# Eighteen computed changes to an antibody Fv against a bacterial sulfurtransferase

The target is a rhodanese-related sulfurtransferase from an unclassified Hydrogenobaculum.

Target sequence: MLKHTKTLLDVRMDKKEFDVDKVMDMFCCKEYIYIPFDEIVDNENLEYMLDKSKEYFVVCNSGNKSKYVVDMLNSLGFKAFNIEGGLKGLLEDDKLNVS

Starting antibody Fv, heavy and light chains, each numbered sequentially from its first residue: VH: QVQLPESGPRLVKPSETLSLTCSVSGESININGYSWTWIRQHPGKGLEWIGNIFSKGKAYYSPSLKTRLTISIDTSKNQFYLRLNSATAADTAVYYCARNTLPYIITRDGNNGIDVWGQGTTVTVSS VL: DIVMTQSPLSLPVTPGEPASISCRSSQSLLRKTGLTGLDWYLQKPGQSPQLLIYLVSNRASGVPDRFSGSGSGTYFTLKISRVEAEDVGVYYCMQRVQDLLTFGQGTKVEIK

Here is the predicted structure of the unmutated complex.
Amino acid sequence: MLKHTKTLLDVRMDKKEFDVDKVMDMFCCKEYIYIPFDEIVDNENLEYMLDKSKEYFVVCNSGNKSKYVVDMLNSLGFKAFNIEGGLKGLLEDDKLNVS
Amino acid sequence: QVQLPESGPRLVKPSETLSLTCSVSGESININGYSWTWIRQHPGKGLEWIGNIFSKGKAYYSPSLKTRLTISIDTSKNQFYLRLNSATAADTAVYYCARNTLPYIITRDGNNGIDVWGQGTTVTVSS
Amino acid sequence: DIVMTQSPLSLPVTPGEPASISCRSSQSLLRKTGLTGLDWYLQKPGQSPQLLIYLVSNRASGVPDRFSGSGSGTYFTLKISRVEAEDVGVYYCMQRVQDLLTFGQGTKVEIK
Repeated sequence: MLKHTKTLLDVRMDKKEFDVDKVMDMFCCKEYIYIPFDEIVDNENLEYMLDKSKEYFVVCNSGNKSKYVVDMLNSLGFKAFNIEGGLKGLLEDDKLNVS
Repeated sequence: QVQLPESGPRLVKPSETLSLTCSVSGESININGYSWTWIRQHPGKGLEWIGNIFSKGKAYYSPSLKTRLTISIDTSKNQFYLRLNSATAADTAVYYCARNTLPYIITRDGNNGIDVWGQGTTVTVSS
Repeated sequence: DIVMTQSPLSLPVTPGEPASISCRSSQSLLRKTGLTGLDWYLQKPGQSPQLLIYLVSNRASGVPDRFSGSGSGTYFTLKISRVEAEDVGVYYCMQRVQDLLTFGQGTKVEIK
């Protein structure tokens, strides 16, 4: 059985650097794509830019904008999952786990 | 390395359909964040955008060609196509296929713009 | 329908000297996210076009730092700080703000 390709979808409006590889590894993502939130919410081409056979793990800084995107993508027939707590939550968990 | 060779007949008779194929190698045509683009250049003239297509089949066409133009894509063959009906001598040009990134999309490799071009194929429309 | 107008259309240059090409759009190329969809392309003699500068000022991979882009809104400039013989060819600006793309007419740069 073929695995569905997993894509990390970054929707932050302010694209500061972070460890993309680390986050991709956490969610077993093979692809990364950045599309700022304001380019998503009114984008008539969105359905043609993304692939419904893939799984999308959506991240923003706190998890709120990414949740909105997840709900919208799923209503269009995509397979999307919110990264709860966003990058802030992931960085705090990582700090707590570091010796 | 991504390559975009163009292929198809080099001589087309007036009123016939000009048909070209772009074969994408080195990556899947179904990668997120790209549109697949046709551009032409008349002898001694500048570049003219013809149209582009997303992997899921949405196409955009130059208004000057829209009534005669079809761009299509076959992701299973990793190819996209140009069909220009009712060819005239004014369609004589070098035709390029190319990979385009939407300006607001950033992929893992940081690619942007029309960053990969085919070598171009000359099509002559003549009796 | 965004019209792109380049100036000059022909630019004879002396190697070692700076060169400048301008591009004007009929509408603002600014997107709501602050991105400006203006690129520069070079077509060397006998070659396919190649990307030089994307989004006003970002050099594409492998492009020497003597090339720089600037501008905003409707007026943009490509500069070559010190022209080399390999820089001859036709330079095009191009907008990709909308779903329809348009090129400028081209500026032919050649050694005088």

Everything below is computed, structures and outcomes alike: a structure prediction model's interface score, not a laboratory assay, decides whether a candidate counts as better or worse, and whether any of these antibodies really binds is unknown.

1. The first candidate carries light T33V, in CDR-L1. In the parent, here the starting design, light Thr33 packs against the target's Pro36 and Glu39 and hydrogen-bonds to Glu39. The predicted effect is negative, and the parent stays. The model settles on no reliable pose for the variant, so its new contacts can't be read. A likely reason is that valine, though close to threonine in size, has no hydroxyl and cannot keep the hydrogen bond to Glu39.

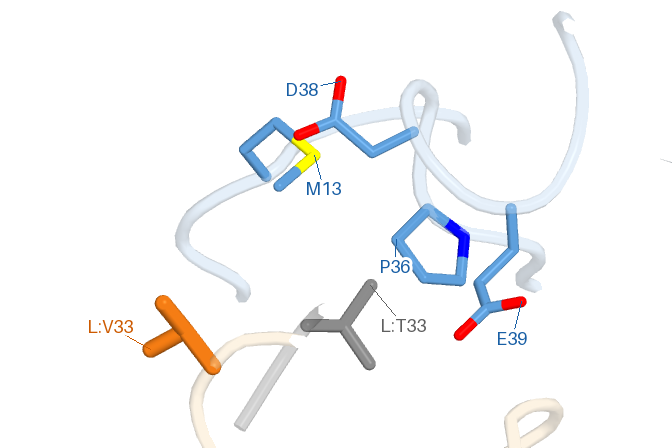
Close-up of light T33V, laid onto the earlier design's pose, with the old side chain in gray, the new one in orange and target residues Met13, Pro36, Asp38 and Glu39 in blue. Throughout, dashed lines are the polar contacts of just the one model drawn; a bond that most other predictions lack is treated as absent in the text.

2. This candidate joins two heavy-chain changes, I31V/R108G. Heavy Ile31, in CDR-H1, only grazes the target's Lys54. Heavy Arg108, in CDR-H3, forms a salt bridge with Asp21 and packs against Met24 and Tyr32. Together the changes are predicted to destabilize the complex, so neither is kept. No dependable pose comes back, and the pair can't be separated. Glycine has no side chain with which to replace arginine's charge or its packing, which may account for much of the loss.

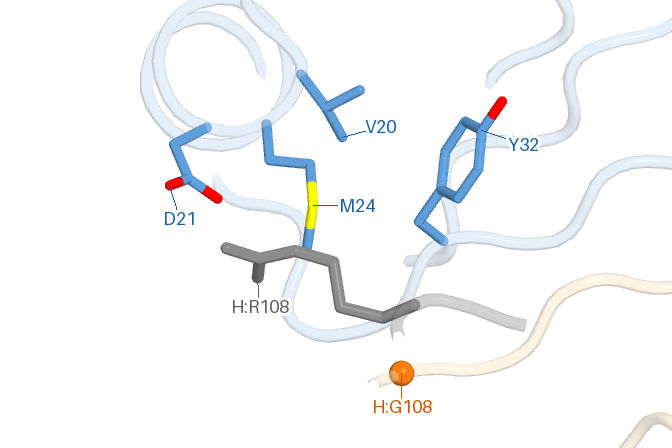
Close-up of heavy R108G, with target residues Val20, Asp21, Met24 and Tyr32.

3. Next is heavy Y104L, in CDR-H3. Heavy Tyr104 packs against the target's Ile35, Glu39 and Met49 and hydrogen-bonds to Asn43. The modelled interaction gets weaker with leucine, and the parent is unchanged. The pose is too uncertain to show what leucine touches. Leucine is hydrophobic, but it has neither an aromatic ring nor a group to hydrogen-bond with Asn43, a plausible cause of the drop.

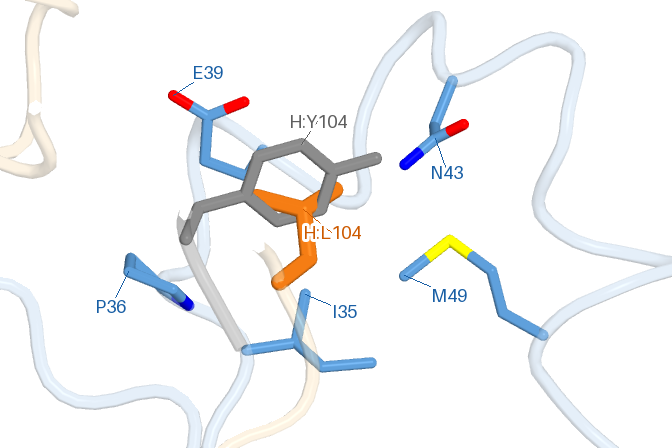
Close-up of heavy Y104L, with target residues Ile35, Pro36, Glu39, Asn43 and Met49.

4. The change here is heavy L102M, also in CDR-H3, where heavy Leu102 packs against the target's Met49. The predicted effect is positive, and this candidate becomes the parent, so Met102 is carried forward. Methionine packs against the same Met49, while elsewhere light Lys32 loses its salt bridge with Asp42. The listed contacts therefore don't explain the gain; they show only that one hydrophobic side chain can stand in for another against Met49.

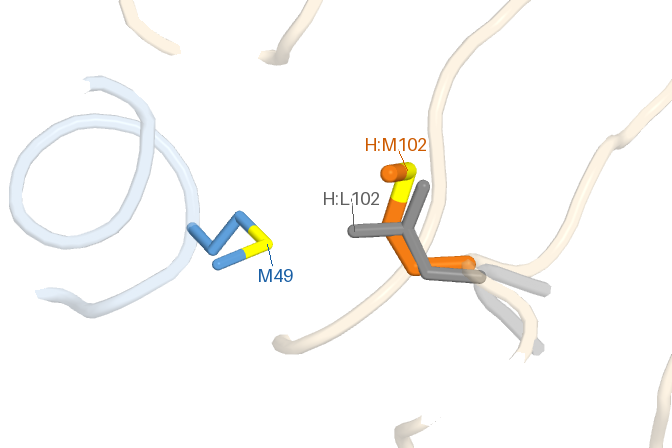
Close-up of heavy L102M, with target residue Met49.

5. Two neighbors in CDR-H3 change together in heavy Y104R/T107K. Heavy Tyr104 has the contacts described in the third candidate, and heavy Thr107 makes only slight contact with the target's Tyr32. The modelled interaction becomes much weaker, and both changes are dropped. Again there is no trustworthy pose, and the two effects can't be told apart. Arginine could in principle attract the nearby Glu39, but it gives up tyrosine's aromatic ring, which may matter more here.

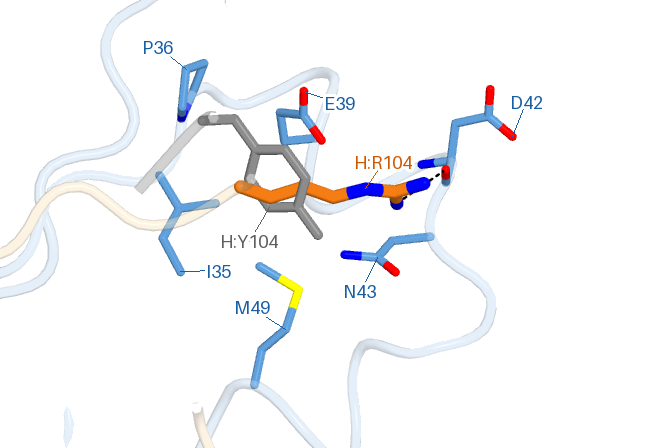
Close-up of heavy Y104R, with target residues Ile35, Pro36, Glu39, Asp42, Asn43 and Met49.

6. Heavy R108I is tested alone. As before, heavy Arg108 pairs with the target's Asp21 and packs against Met24 and Tyr32. This single change is predicted to destabilize the complex strongly, and arginine stays. The variant's pose is not confident enough to list contacts. Isoleucine can offer hydrophobic packing but carries no charge to answer Asp21, and that is the simplest explanation.

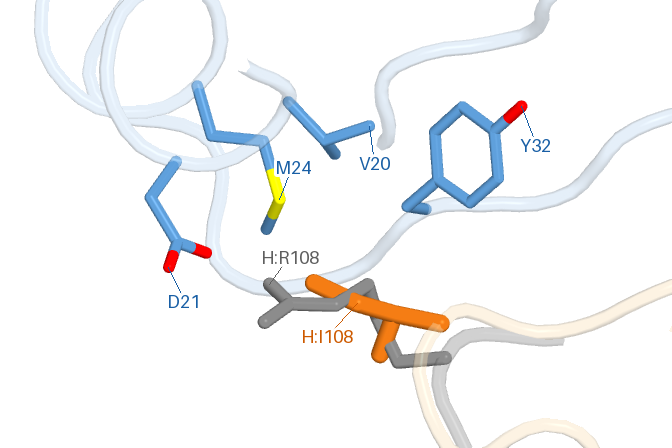
Close-up of heavy R108I, with target residues Val20, Asp21, Met24 and Tyr32.

7. This candidate alters CDR-H2 twice, with heavy F54T/K58H. Heavy Phe54 packs against the target's Asn45, Tyr48 and Met49, and heavy Lys58 packs against Tyr48. The predicted effect is strongly negative, and the parent keeps both original residues. With no settled pose, the loss can't be divided between the positions. Threonine is much smaller than phenylalanine and more polar, so weaker packing around Tyr48 and Met49 is a reasonable suspicion.

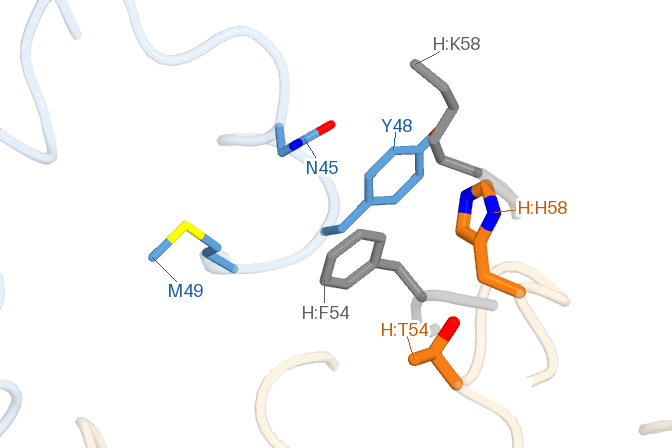
Close-up of heavy F54T and K58H, with target residues Asn45, Tyr48 and Met49.

8. Heavy K56R/I105Y spans two loops. Heavy Lys56, in CDR-H2, packs against the target's Tyr48 and Asp51 and forms a salt bridge with Asp51. Heavy Ile105, in CDR-H3, packs against Ile33, Ile35 and Met49. The modelled interaction gets stronger, and both changes pass into the new parent. Arg56 gives up the salt bridge, but its side chain hydrogen-bonds to the backbone of Glu47 and packs against Tyr48 and Lys52, despite sitting near the like charge of Lys52. Tyr105 keeps all three of isoleucine's contacts. Nearby, heavy Asn32 exchanges hydrogen bonds to Glu31 and Tyr56 for packing on Met49 and Asp51, and heavy Tyr104 no longer packs on Ile35. The new hydrogen bond may help, but the gain belongs to the pair.

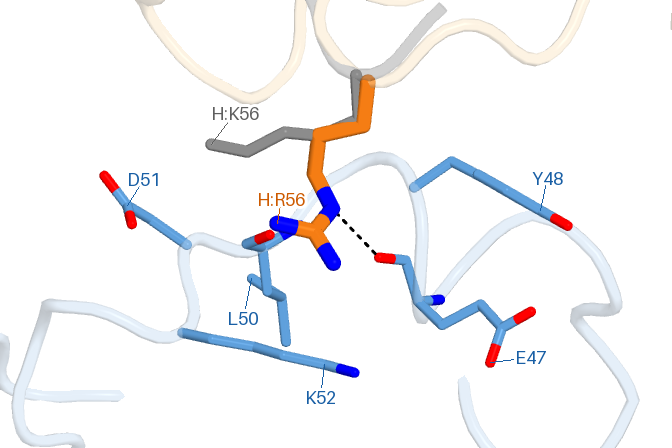
Close-up of heavy K56R, with target residues Glu47, Tyr48, Leu50, Asp51 and Lys52.

9. Light T33S returns to CDR-L1. In the current parent, light Thr33 packs against the target's Pro36, Asp38 and Glu39 and hydrogen-bonds to Glu39. The change is predicted to stabilize the complex, and Ser33 joins the parent. Serine keeps the hydrogen bond to Glu39 and the packing on Pro36 and Glu39, but not that on Asp38. Light Lys32 gains a side-chain hydrogen bond to the backbone of Val41, while heavy Asn32 stops packing on Asp51. Serine retains the hydroxyl that valine lacked, which probably explains why this smaller residue is tolerated; why it improves on threonine is less clear.

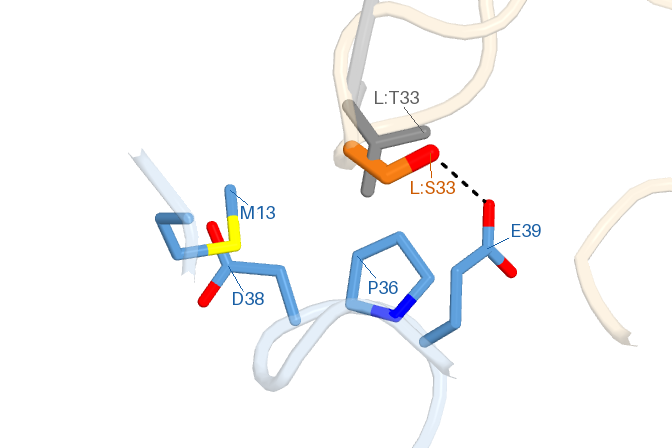
Close-up of light T33S, with target residues Met13, Pro36, Asp38 and Glu39.

10. Heavy G33F/R108V combines CDR-H1 with CDR-H3. Heavy Gly33 lies close to the target's Met49 with almost no contact. Heavy Arg108 now packs against Val20 and Tyr32 and keeps its salt bridge with Asp21. The predicted effect is negative, and large; neither change survives. The model offers no firm pose, and the two contributions stay mixed. Valine, like isoleucine, is uncharged and cannot pair with Asp21, while phenylalanine puts far more bulk where glycine was.

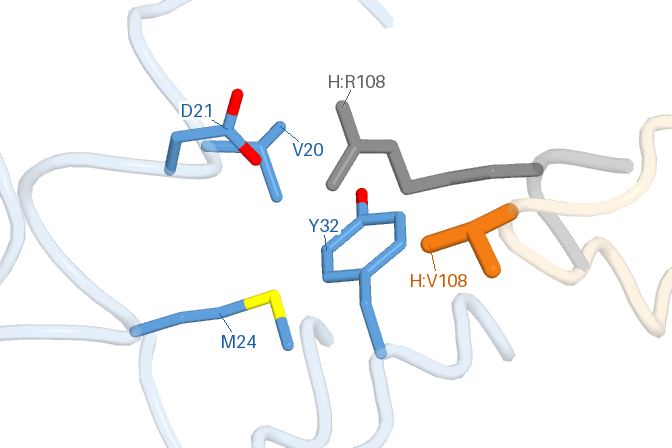
Close-up of heavy R108V, with target residues Val20, Asp21, Met24 and Tyr32.

11. Heavy Y104T is a single change in CDR-H3. In this parent, heavy Tyr104 packs against the target's Glu39 and hydrogen-bonds to Asn43. With threonine the modelled interaction is far weaker, and tyrosine remains. The new contacts can't be read with confidence. Threonine does have a hydroxyl, but it is much smaller and not aromatic, so a hydroxyl by itself appears not to be enough.

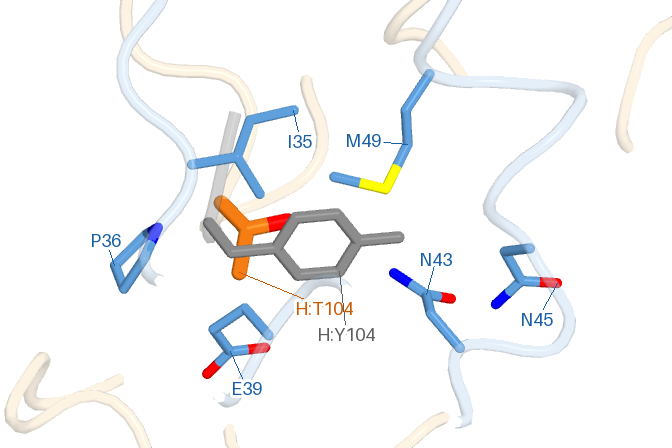
Close-up of heavy Y104T, with target residues Ile35, Pro36, Glu39, Asn43, Asn45 and Met49.

12. Heavy F54H changes CDR-H2 on its own. Heavy Phe54 packs against the target's Asn45, Tyr48 and Met49. The candidate is predicted to bind less well, and phenylalanine is kept. Histidine stays near the same three residues but makes only faint contact with them. It is aromatic too, yet smaller and more polar than phenylalanine, which probably suits the hydrophobic side of Met49 and Tyr48 less well.

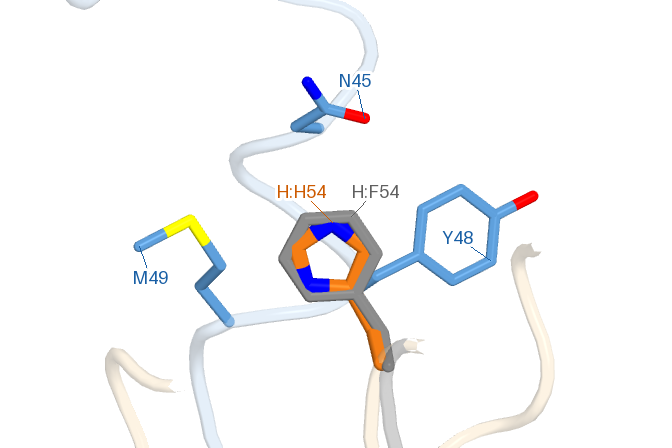
Close-up of heavy F54H, with target residues Asn45, Tyr48 and Met49.

13. Heavy G33D/I106L pairs CDR-H1 with CDR-H3. Heavy Gly33 just brushes the target's Met49. Heavy Ile106 packs against Tyr34 and shares a backbone-to-backbone hydrogen bond with it. The complex is predicted to be strongly destabilized, and the parent stands. Leu106 keeps both the packing and the backbone bond, Asp33 still only brushes Met49, and heavy Asn32 even gains a hydrogen bond to the backbone of Leu50. These contacts don't account for the loss. A negative charge beside hydrophobic Met49 is one possible culprit, but the pair leaves that open.

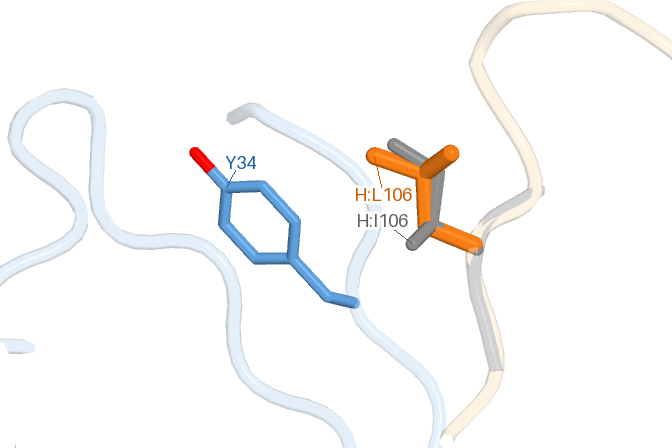
Close-up of heavy I106L, with target residue Tyr34.

14. Heavy Y105L tests the CDR-H3 position where tyrosine was carried forward. Heavy Tyr105 packs against the target's Ile33, Ile35 and Met49. The modelled interaction weakens greatly, and Tyr105 stays. Leucine packs against the same three residues, so the contact list doesn't explain the result. What leucine lacks is the aromatic ring and its hydroxyl, and either might matter.

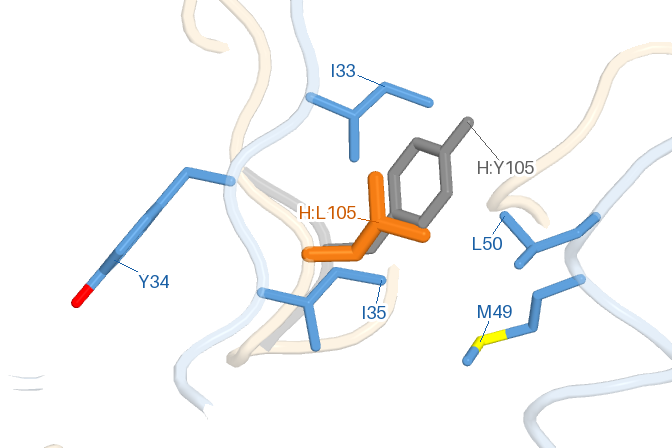
Close-up of heavy Y105L, with target residues Ile33, Tyr34, Ile35, Met49 and Leu50.

15. Heavy Y104I puts a branched hydrophobic residue in CDR-H3. Heavy Tyr104 packs against the target's Glu39 and hydrogen-bonds to Asn43. A large negative effect is predicted, and the change is discarded. Isoleucine actually packs against more residues, namely Ile35, Glu39 and Met49, but the hydrogen bond to Asn43 is gone. Heavy Asn32 regains packing on Asp51, and heavy Tyr105 loses its packing on Ile35. The missing polar contact is the likeliest reason, since extra hydrophobic packing doesn't make up the difference.

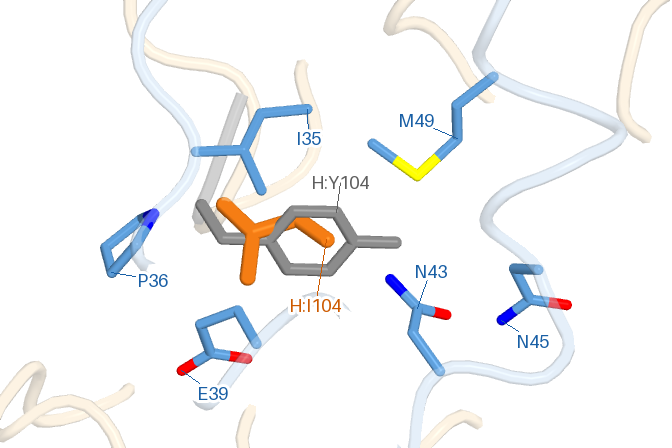
Close-up of heavy Y104I, with target residues Ile35, Pro36, Glu39, Asn43, Asn45 and Met49.

16. Heavy F54M comes with light L35R. Heavy Phe54, in CDR-H2, packs against the target's Asn45, Tyr48 and Met49, while light Leu35, in CDR-L1, barely reaches Glu39. Together they are predicted to weaken the complex severely, and the parent holds. Met54 packs against the same three residues, and Arg35 has only a slight contact with Tyr34 instead of Glu39. Nothing in these contacts explains so large a loss, and neither change can be singled out.

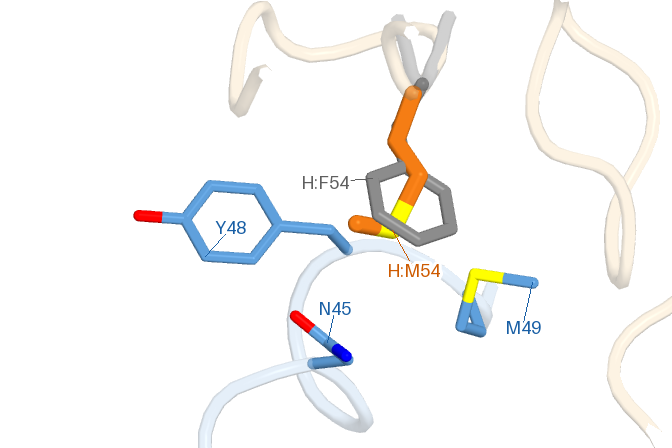
Close-up of heavy F54M, with target residues Asn45, Tyr48 and Met49.

17. Heavy Y105N places a small polar residue in CDR-H3, where heavy Tyr105 packs against the target's Ile33, Ile35 and Met49. The predicted effect is strongly negative, and tyrosine remains. Asparagine makes only marginal contact with Ile33 and Tyr34, and the neighboring heavy Ile106 loses its backbone hydrogen bond with Tyr34. Heavy Asn32 regains hydrogen bonds to Glu31 and Tyr56, heavy Tyr104 packs on Pro36, and Arg56 moves away from Lys52, yet none of this compensates. A small polar side chain is probably a poor match for this hydrophobic patch.

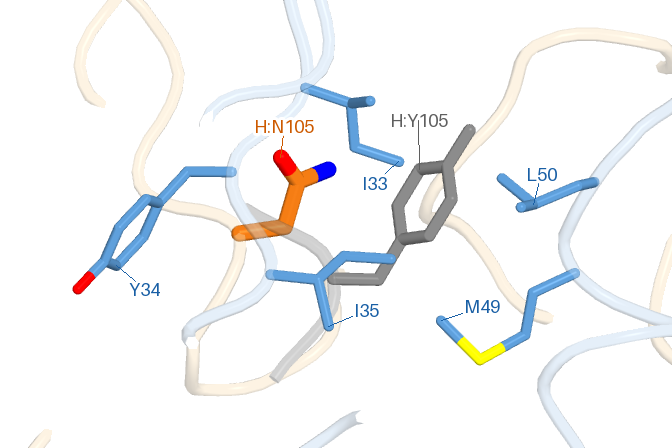
Close-up of heavy Y105N, with target residues Ile33, Tyr34, Ile35, Met49 and Leu50.

18. Heavy Y104S/R108Q changes two CDR-H3 residues. Heavy Tyr104 packs against the target's Glu39 and hydrogen-bonds to Asn43; heavy Arg108 packs against Val20 and Tyr32 and forms a salt bridge with Asp21. The complex is predicted to be far less stable, and neither change is kept. Ser104 still packs on Glu39 but loses the bond to Asn43. Gln108 keeps its packing and hydrogen-bonds to Asp21, without the charge pairing. Heavy Phe54 also loses Met49, heavy Tyr105 loses Ile35, and Arg56 is no longer close to Lys52. Losing tyrosine's ring and arginine's charge fits the result, though the shares are unknown.

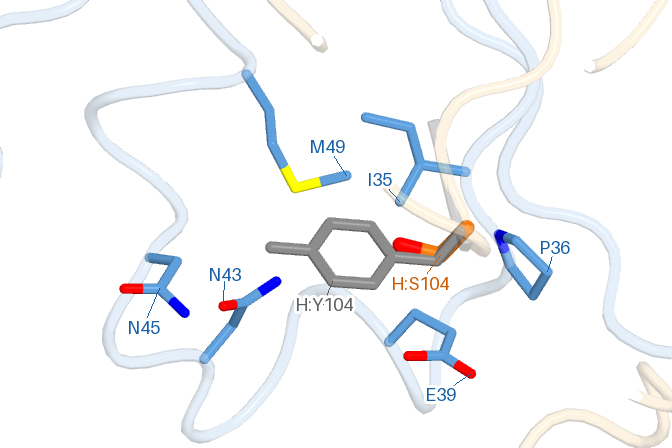
Close-up of heavy Y104S, with target residues Ile35, Pro36, Glu39, Asn43, Asn45 and Met49.

The overall best is the ninth candidate, which carries heavy L102M, K56R and I105Y with light T33S. Its modelled interaction is far stronger than that of the starting design, and its predicted interface is confident.

Best design, heavy and light chains: VH: QVQLPESGPRLVKPSETLSLTCSVSGESININGYSWTWIRQHPGKGLEWIGNIFSRGKAYYSPSLKTRLTISIDTSKNQFYLRLNSATAADTAVYYCARNTMPYYITRDGNNGIDVWGQGTTVTVSS VL: DIVMTQSPLSLPVTPGEPASISCRSSQSLLRKSGLTGLDWYLQKPGQSPQLLIYLVSNRASGVPDRFSGSGSGTYFTLKISRVEAEDVGVYYCMQRVQDLLTFGQGTKVEIK

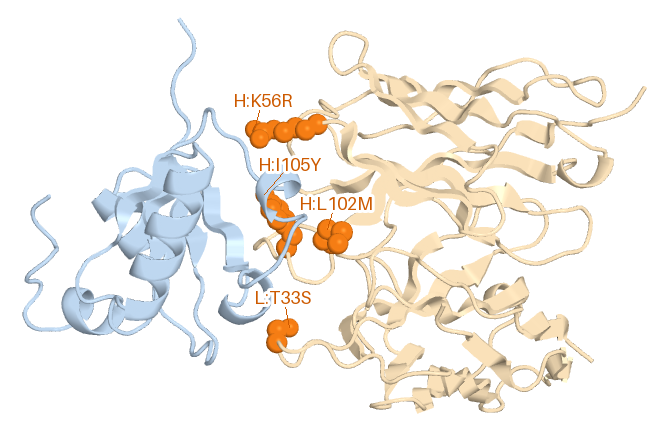
The whole final complex, with the target in pale blue, the binder in pale orange and the side chains that differ from the start as orange spheres.

What does this target want from a binder? The predictions favor a CDR-H3 that mixes aromatic, hydrophobic and charged residues. At heavy 104 they favor tyrosine, which combines a ring with a hydrogen bond to Asn43; leucine, isoleucine and threonine each fail alone, and arginine and serine fail in pairs. At heavy 108 they favor a positive charge facing Asp21. Isoleucine alone is much worse, and glycine, valine and glutamine also lose, though always with a second change.

Heavy 105 faces Ile33, Ile35 and Met49, and favors tyrosine over leucine or asparagine in the improved design; its advantage over the original isoleucine was seen only alongside K56R. Heavy 102 favors methionine over leucine against Met49, for reasons the contacts don't show.

In CDR-H2, heavy 54 favors a large, hydrophobic aromatic against Tyr48 and Met49. Histidine alone is worse, while the threonine and methionine results are clouded by partner changes. Arginine at heavy 56 is acceptable and perhaps helpful, even near Lys52. In CDR-L1, light 33 favors a small residue with a hydroxyl for Glu39: serine over threonine, and threonine over valine.

The predictions advise against removing the charge facing Asp21, trading Tyr104 for a purely hydrophobic or small residue, or putting a small polar one at heavy 105. Replacing heavy Gly33 is also a risk, since both candidates that did so lost badly, but neither tested it alone. Keeping contacts is no guarantee either: several candidates held theirs and still fell well behind.